The target was a DUF1257 domain-containing protein from Cyanophyceae.

Target sequence: MSHFQTLRSKLTDIELLKTCLRELGITVQTNTEVRGAGCQRIQADVVAVLEGGYDIGWSRNPNGSLDLVADLWGVASKHNIAELMSSINQKYMLNKTLTAIQQPGLQHARVQVMMQS

Starting nanobody, numbered sequentially along the chain: QVQLQESGGGLVQPGGSLTLSCAASGYTDDIFSMGWFRQAPGKENEGVAAIDFSSGSTTYADSVKGRFTISRDNAKDTVYLRMNSLKPEDTAIYYCASLVEGPNYVLPLFYWGQGTQVTVSS

Backbone model:
């Protein structure tokens, strides 16, 4: 508890998040542990694997909400976390907006590209 | 949208004490945690202490446990770092930092202050 923070994020498309992380050059793993201080570990559905021994993870709760799970102060001790969080937020929102402007229709002209479902 | 102002740094002899403060202003309703980092010459940033606003839980770097105490005035967006038994290796620029949630962000945002110098030397 005192080392890991669990926060509900506004994330609605975890597959898009994985794509955004990879575009930023961040290693992504799935269904693995988030590294925290010392030997502390917590399971997550998606993990952004960072250098320095601290990671950031995301998991869906049984009630359908998405949690961010990380030792965020540990991450900040090794990385420019302000820049990292801002970059992920910006890329996710941009890519989500680009996906939303496509319209449903036939496969080649009017099919909605569903990156979130 | 959050501004952080540190104060309380200075020059102190080994074994001495200082208390740093950090006042948050601007759009502060969504701050959920604040903490302190430090950067010594030629070294990477080191997390020093952090406090969670909801639970009151605190965390400390091993190098400062038992000597430093982070606290918050529950009615204010101000945190303090009380530093006792200071050593030359505590010499660094100390930065206040905050974690902020917002309706337009999928991840929390991280804000830094400008830093305050602490020098421990005889």
């Amino acid at each position: 508890m005192s080392h890991f923070q669990t926060l509900r994020s506004k994330l609605t498309d975890i597959e898009l998040l994985k794509t955004c992380l990879r575009e930023l050059g961040i290693t992504v793993q799935t269904n693995t542990e988030v590294r925290g201080a010392g030997c502390q570990r917590i399971q997550a559905d998606v993990v952004a694997v960072l250098e320095g021994g601290y990671d950031i993870g995301w998991s869906r709760n049984p009630n359908g909400s998405l949690d961010l799970v990380a030792d965020l102060w540990g991450v900040a001790s090794k990385h420019n976390i302000a820049e990292l969080m801002s970059s992920i937020n910006q890329k996710y929102m941009l890519n989500k907006t680009l996906t939303a402007i496509q319209q449903p229709g036939l496969q080649h002209a009017r099919v909605q590209v569903m990156m979130q479902s | 949208q959050v501004q952080l102002q540190e104060s309380g740094g200075g020059l102190v002899q080994p074994g001495g004490s200082l208390t740093l403060s950090c006042a948050a202003s601007g759009y502060t309703d969504d701050i959920f945690s604040m903490g302190w980092f430090r950067q010594a010459p030629g070294k990477e940033n080191e997390g020093v202490a952090a406090i969670d606003f909801s639970s009151g839980s605190t965390t400390y770097a091993d190098s400062v446990k038992g000597r430093f105490t982070i606290s918050r005035d529950n009615a204010k967006d101000t945190v303090y770092l009380r530093m006792n038994s200071l050593k030359p290796e505590d010499t660094a620029i100390y930065y206040c930092a905050s974690l902020v949630e917002g309706p337009n962000y999928v991840l929390p945002l991280f804000y830094w202050g400008q830093g305050t110098q602490v020098t421990v030397s005889s």

All structures and changes in binding described here were computed, and none was measured at the bench.

The first mutant was L107->F, in the binder's CDR3. L107 had nestled against target W58, M85 and I88, with a backbone hydrogen bond to N89. After this mutation, the binder showed a predicted loss in affinity relative to the starting design, which remained the incumbent. No reliable binding arrangement emerged, perhaps because the rigid ring was too bulky for a hydrophobic site that had suited leucine.

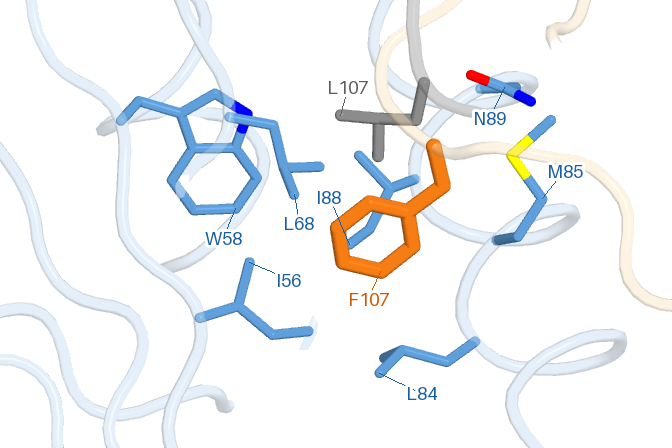
L107->F near target W58, M85, I88 and N89, with the old side chain gray, the new one orange and target residues blue. The close-ups each come from a single predicted structure, whose polar contacts are dashed; the text goes by what most predictions agree on, which may be fewer bonds.

S98->A changed a CDR3 serine that had no lasting contact with the target. Checked in silico, it looked like a downgrade, with an uncertain placement on the target. The contacts did not explain this, though the hydroxyl may have supported the loop's own shape.

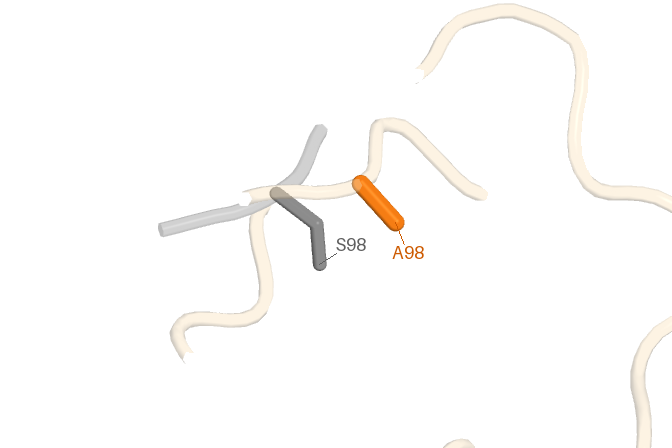
S98->A, with no target residue close enough to draw.

Next came D52->N in CDR2 with L109->P in CDR3. D52 had made no steady contact, and L109 had only grazed target N89. For this mutant, predicted affinity declined, and the complex could not be modelled with confidence. Proline restricts the backbone and could have distorted CDR3, but D52->N might equally have contributed.

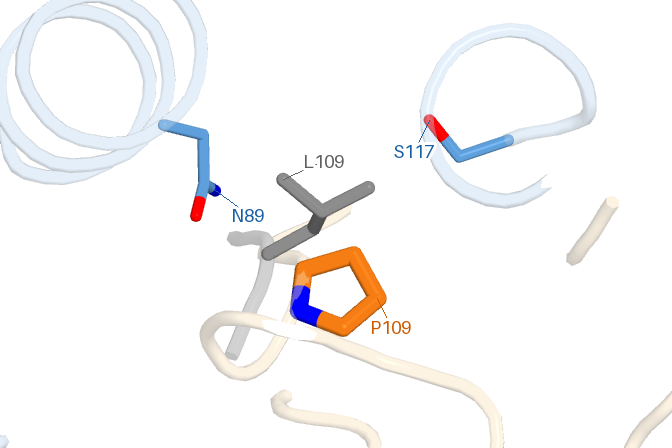
L109->P near target N89 and S117.

D52->N was then paired with L107->R, again replacing the leucine that lay against target W58, M85 and I88. Relative to the incumbent, the pair made the predicted interaction weaker and left the docking unresolved. Burying a charge among hydrophobic side chains is usually costly, although arginine was not tested alone.

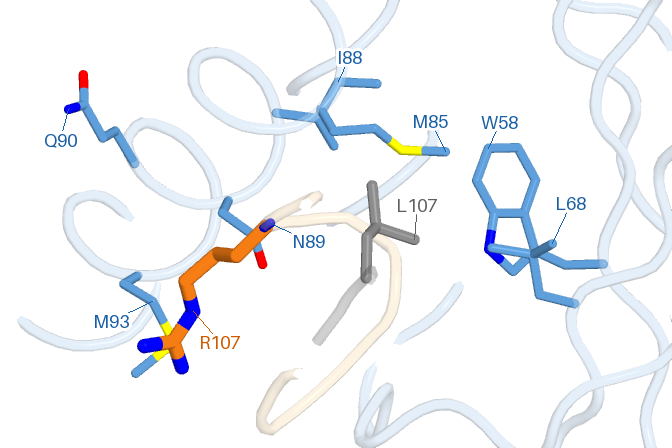
L107->R, overlaid on the incumbent's pose, near target W58, M85, I88 and N89.

F32->W and D52->E enlarged two binder residues: F32 in CDR1, which had rested on target L7, and the noncontacting D52. After these mutations, the binder showed a computed loss in affinity and no dependable pose. Tryptophan may have crowded the target's strand, or glutamate may have disturbed CDR2.

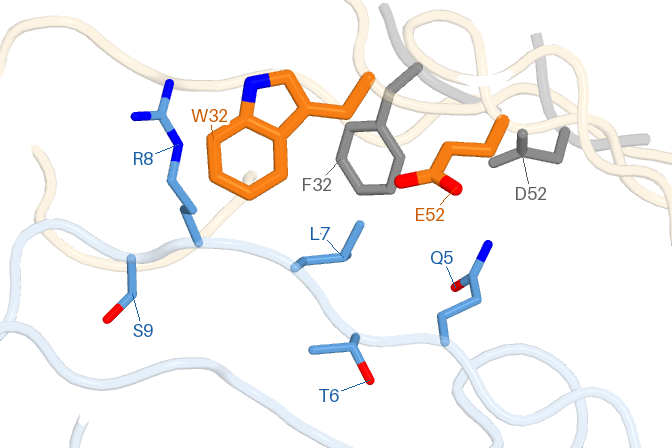
F32->W and D52->E, with target Q5 through S9.

A97->F and V106->E both fell in CDR3. A97 had touched target W73, while V106 had lain against target K10, L11, N89 and Y92, hydrogen bonding through its backbone to K10 and N89. In silico, the pair looked like a downgrade, without a trustworthy complex. Either a large ring beside W73 or a charge in place of valine's hydrophobic contacts could have been responsible.

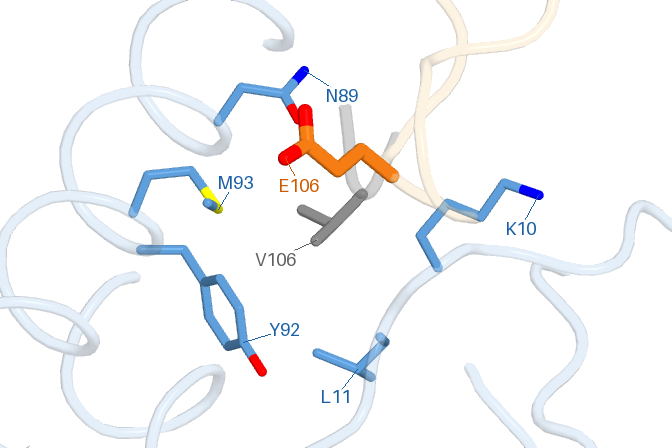
V106->E, overlaid on the incumbent's pose, near target K10, L11, N89 and Y92.

A97->V put a smaller substitute beside target W73 and came with Y105->N, replacing a CDR3 tyrosine that had leaned on target N89. For this mutant, modelled affinity declined and the binder's position became uncertain. Asparagine may have been too short to maintain contact with N89, but the pair did not separate the two effects.

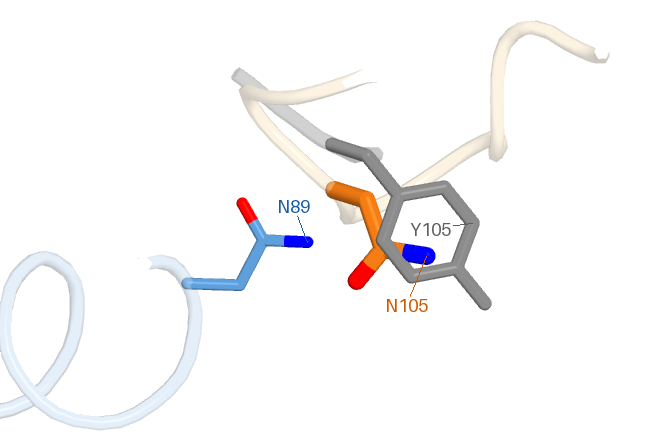
Y105->N beside target N89.

Y105->L changed the same tyrosine, together with P108->D at a CDR3 proline that had brushed target L7, M85 and N89. Relative to the incumbent, these mutations weakened the predicted interaction, and no convincing pose was found. Aspartate might have loosened the loop or sat poorly near hydrophobic residues, while leucine offered N89 no polar side chain.

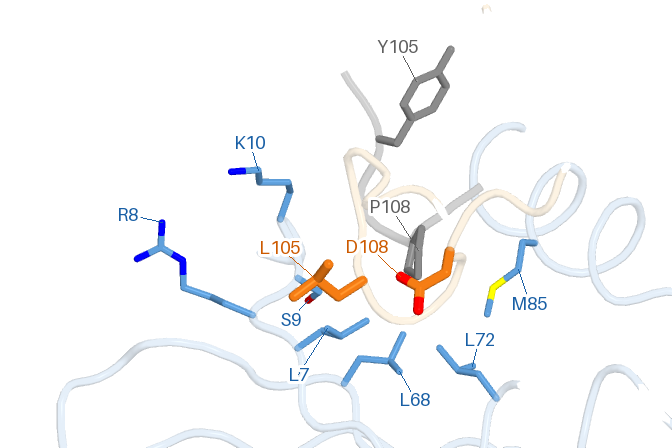
Y105->L and P108->D, overlaid on the incumbent's pose, with target L7, R8, K10 and M85.

F110->L removed a CDR3 ring that had been seated among target W73, A76, I81 and A82. After this mutation, the binder showed a predicted loss in affinity, with no well-defined docking. Since leucine is also hydrophobic, this helical patch probably needed the size or flat shape of phenylalanine.

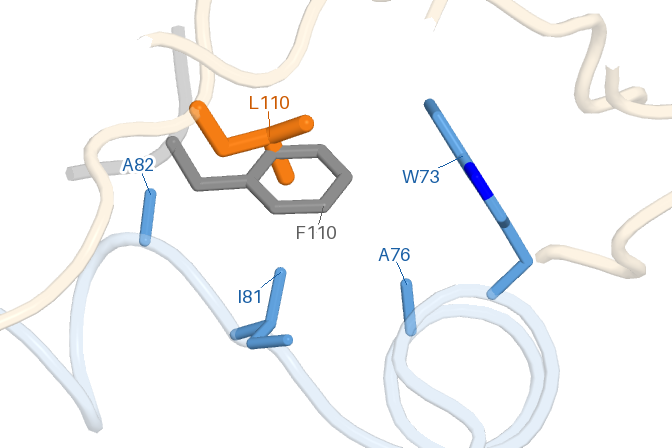
F110->L among target W73, A76, I81 and A82.

F110->V shrank that residue further, alongside L99->V, whose CDR3 leucine had touched target L72. By computation, this looked like a downgrade, and the arrangement was again unreliable. Both shorter side chains could have left gaps against the target's helices, consistent with the result for F110->L.

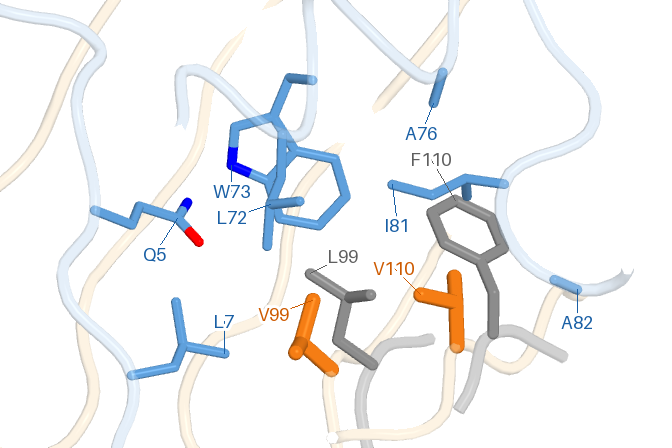
L99->V and F110->V, with target L72, W73, A76, I81 and A82.

S33->E in CDR1 was combined with V106->M. S33 had only skimmed target W73, whereas V106 had been the main contact around target K10, L11 and Y92. For this mutant, predicted affinity improved, and it became the incumbent. E33 hydrogen bonded to target Q5 and W73 and lay against the latter. M106 kept both backbone bonds and reached target M93, giving up close packing with N89. Elsewhere, binder T59 met target M1 and H3, binder A61 met M1, and binder Y105 eased away from N89. Longer reach plausibly helped at both mutated sites, though neither could take sole credit.

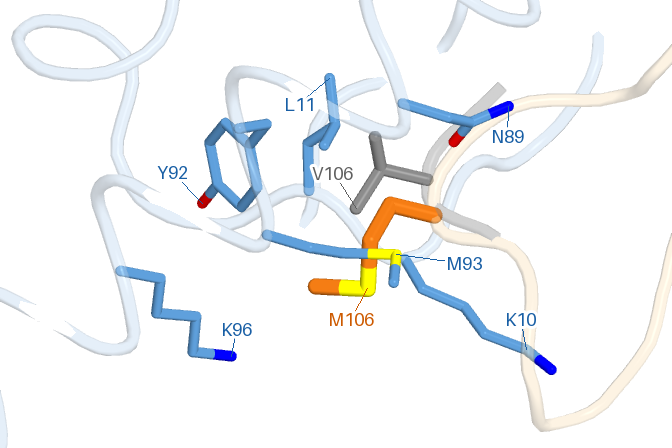
V106->M near target K10, L11, Y92 and M93.

F53->V changed a CDR2 residue without steady contacts, and L107->I changed the leucine now touching target L11, W58, M85, I88 and N89. Relative to the incumbent, the pair made the predicted interaction neither stronger nor weaker and was not kept. V53 remained clear of the target, and I107 retained everything except W58, while binder T59 lost its new contacts. Position 107 apparently tolerated an aliphatic side chain of the same size.

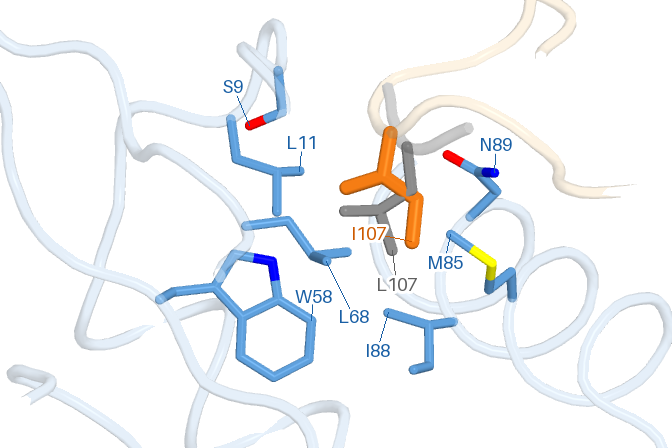
L107->I near target L11, W58, M85, I88 and N89.

E101->Y and Y105->E effectively swapped two CDR3 side chains. E101 had been in slight contact with target R8, and Y105 with target K10 and N89. After the swap, the binder showed a large predicted gain in affinity and became the incumbent. Y101 lay against R8 and hydrogen bonded to its backbone, E105 hydrogen bonded to N89, and binder L107 lost contact with target W58. Two marginal contacts had become definite ones, which likely explained the gain without revealing which mattered more.

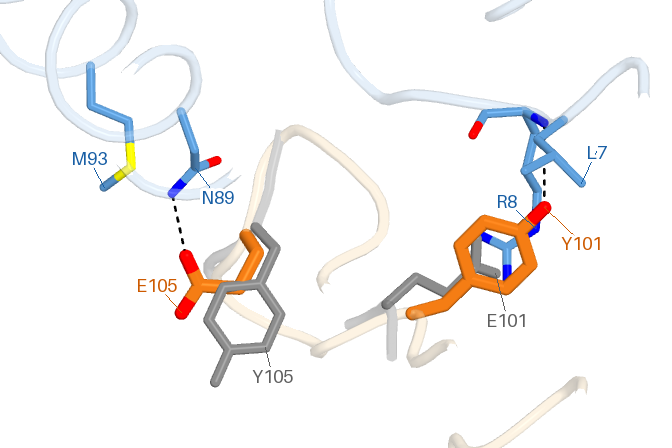
E101->Y and Y105->E, with target L7, R8, N89 and M93.

T59->V removed the hydroxyl from a CDR2 residue resting on target M1 and H3, and P108->G removed the proline now lying against target M85. Checked in silico, the pair looked like a major downgrade, with no credible pose. Glycine may have made CDR3 too flexible, in keeping with the earlier mutant lacking P108, but the threonine could also have mattered.

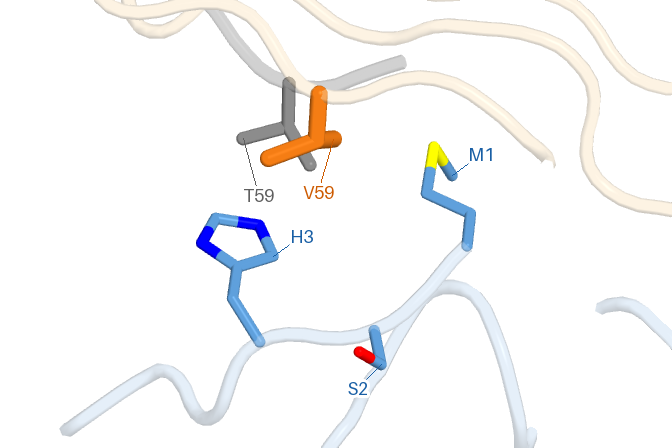
T59->V near target M1, S2 and H3.

A97->V was then tried alone, at the alanine touching target W73. For this mutant, computed affinity held steady, and the incumbent stayed. V97 still touched W73, while binder F110 traded W73 for target L72, and binder N45 and L109 lost contacts. There seemed to be room for valine but no reward. This cast suspicion on Y105->N in the earlier pair, although the surrounding sequence had since changed.

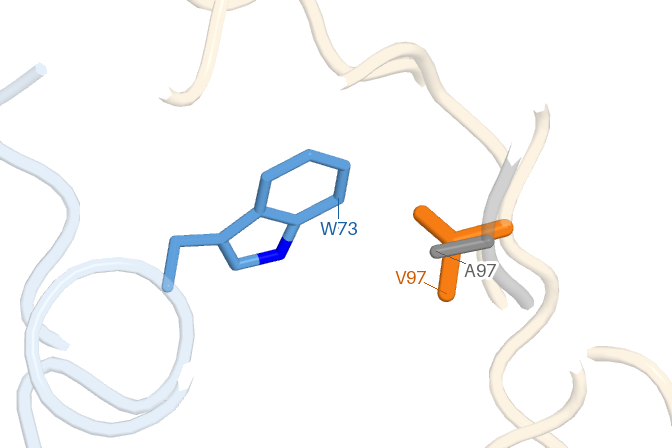
A97->V beside target W73.

Y101->F deleted the hydroxyl of the tyrosine that had lain against target R8 and bonded to its backbone. Relative to the incumbent, this made the predicted interaction stronger, and the mutant took over. F101 lost the hydrogen bond but spread across target R8, S9 and K10. Binder F32 gained R8, and binder L99 and P108 gained target L7, while a few contacts lapsed, including binder L107's backbone bond to target N89. The ring's fit along the target loop was probably worth more than the hydroxyl.

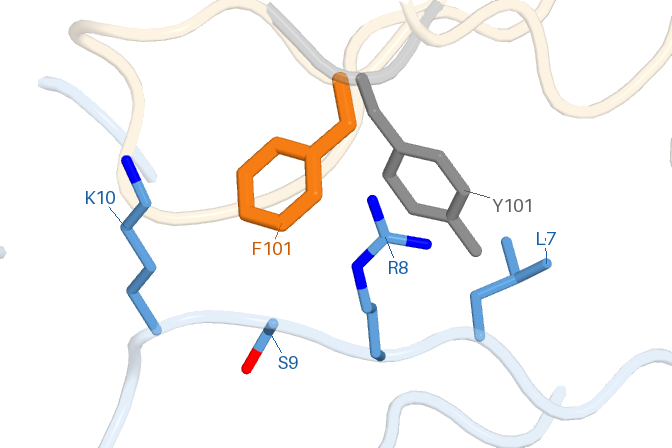
Y101->F near target L7, R8, S9 and K10.

G35->N added a side chain at a CDR1 glycine that had scarcely reached target W73. After this mutation, the binder showed predicted parity with the incumbent, so it was not retained. N35 hydrogen bonded to W73, but binder E33 lost its own bond there and binder A50 lost contact with the ring. Tryptophan has only one side-chain donor, so the mutation likely just exchanged partners.

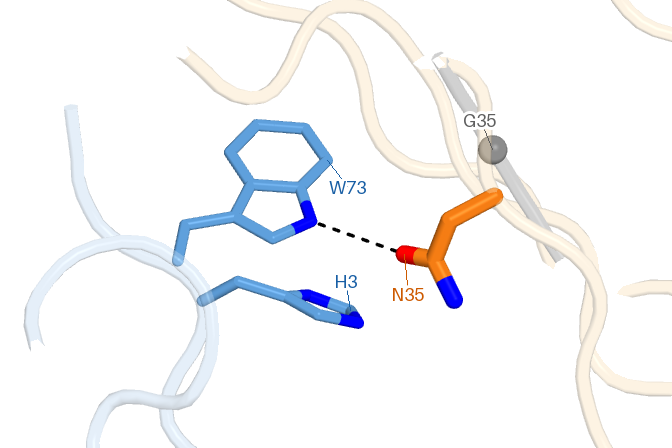
G35->N near target H3 and W73.

The best design was therefore the Y101->F mutant, carrying S33->E, E101->F, Y105->E and V106->M relative to the start. It was predicted to bind far better than the starting nanobody, with a confidently modelled interface.

Final sequence: QVQLQESGGGLVQPGGSLTLSCAASGYTDDIFEMGWFRQAPGKENEGVAAIDFSSGSTTYADSVKGRFTISRDNAKDTVYLRMNSLKPEDTAIYYCASLVFGPNEMLPLFYWGQGTQVTVSS

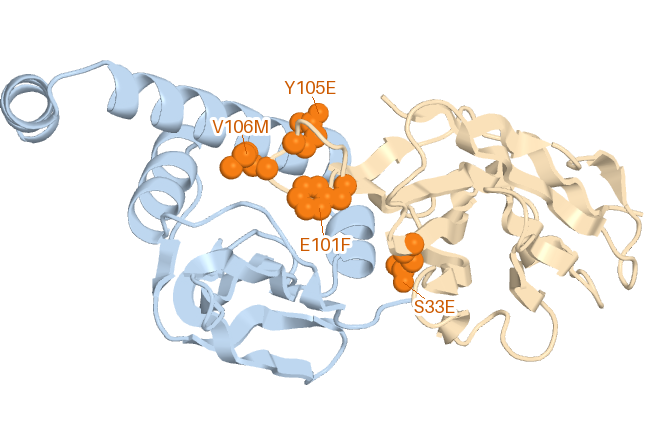
The final complex, with the target pale blue, the binder pale orange and side chains that differ from the start as orange spheres.

The predictions favored a CDR3 that covered both the target's R8 to K10 loop and its helices. Against the loop, binder position 101 did best with an aromatic ring, phenylalanine ahead of tyrosine. Binder 106 suited a long hydrophobic side chain reaching target Y92 and M93, with its backbone bonded to K10 and N89. Binder 107 suited leucine or isoleucine against target M85 and I88, and binder 110 favored phenylalanine against target A76, I81 and A82. Binder F32, L99 and P108 covered target L7, while binder F37 and A50 met target W73.

Polar contacts complemented this packing. The favored binder had glutamate at 33, bonding to target H3, Q5 and W73, and at 105, bonding to target N89, although each arrived with a second mutation. Binder D30 and E44, never varied, formed modelled salt bridges with target R8 and K78, respectively.

The predictions argued most directly against phenylalanine at binder 107, leucine at 110 and alanine at 98. With less certainty, because these were only tested in pairs, they discouraged charge at 106 or 107, bulky rings at 97, enlarging F32, shortening L99, replacing P108 or D52, and proline at 109. Adding another hydrogen-bond partner for target W73 brought no predicted benefit.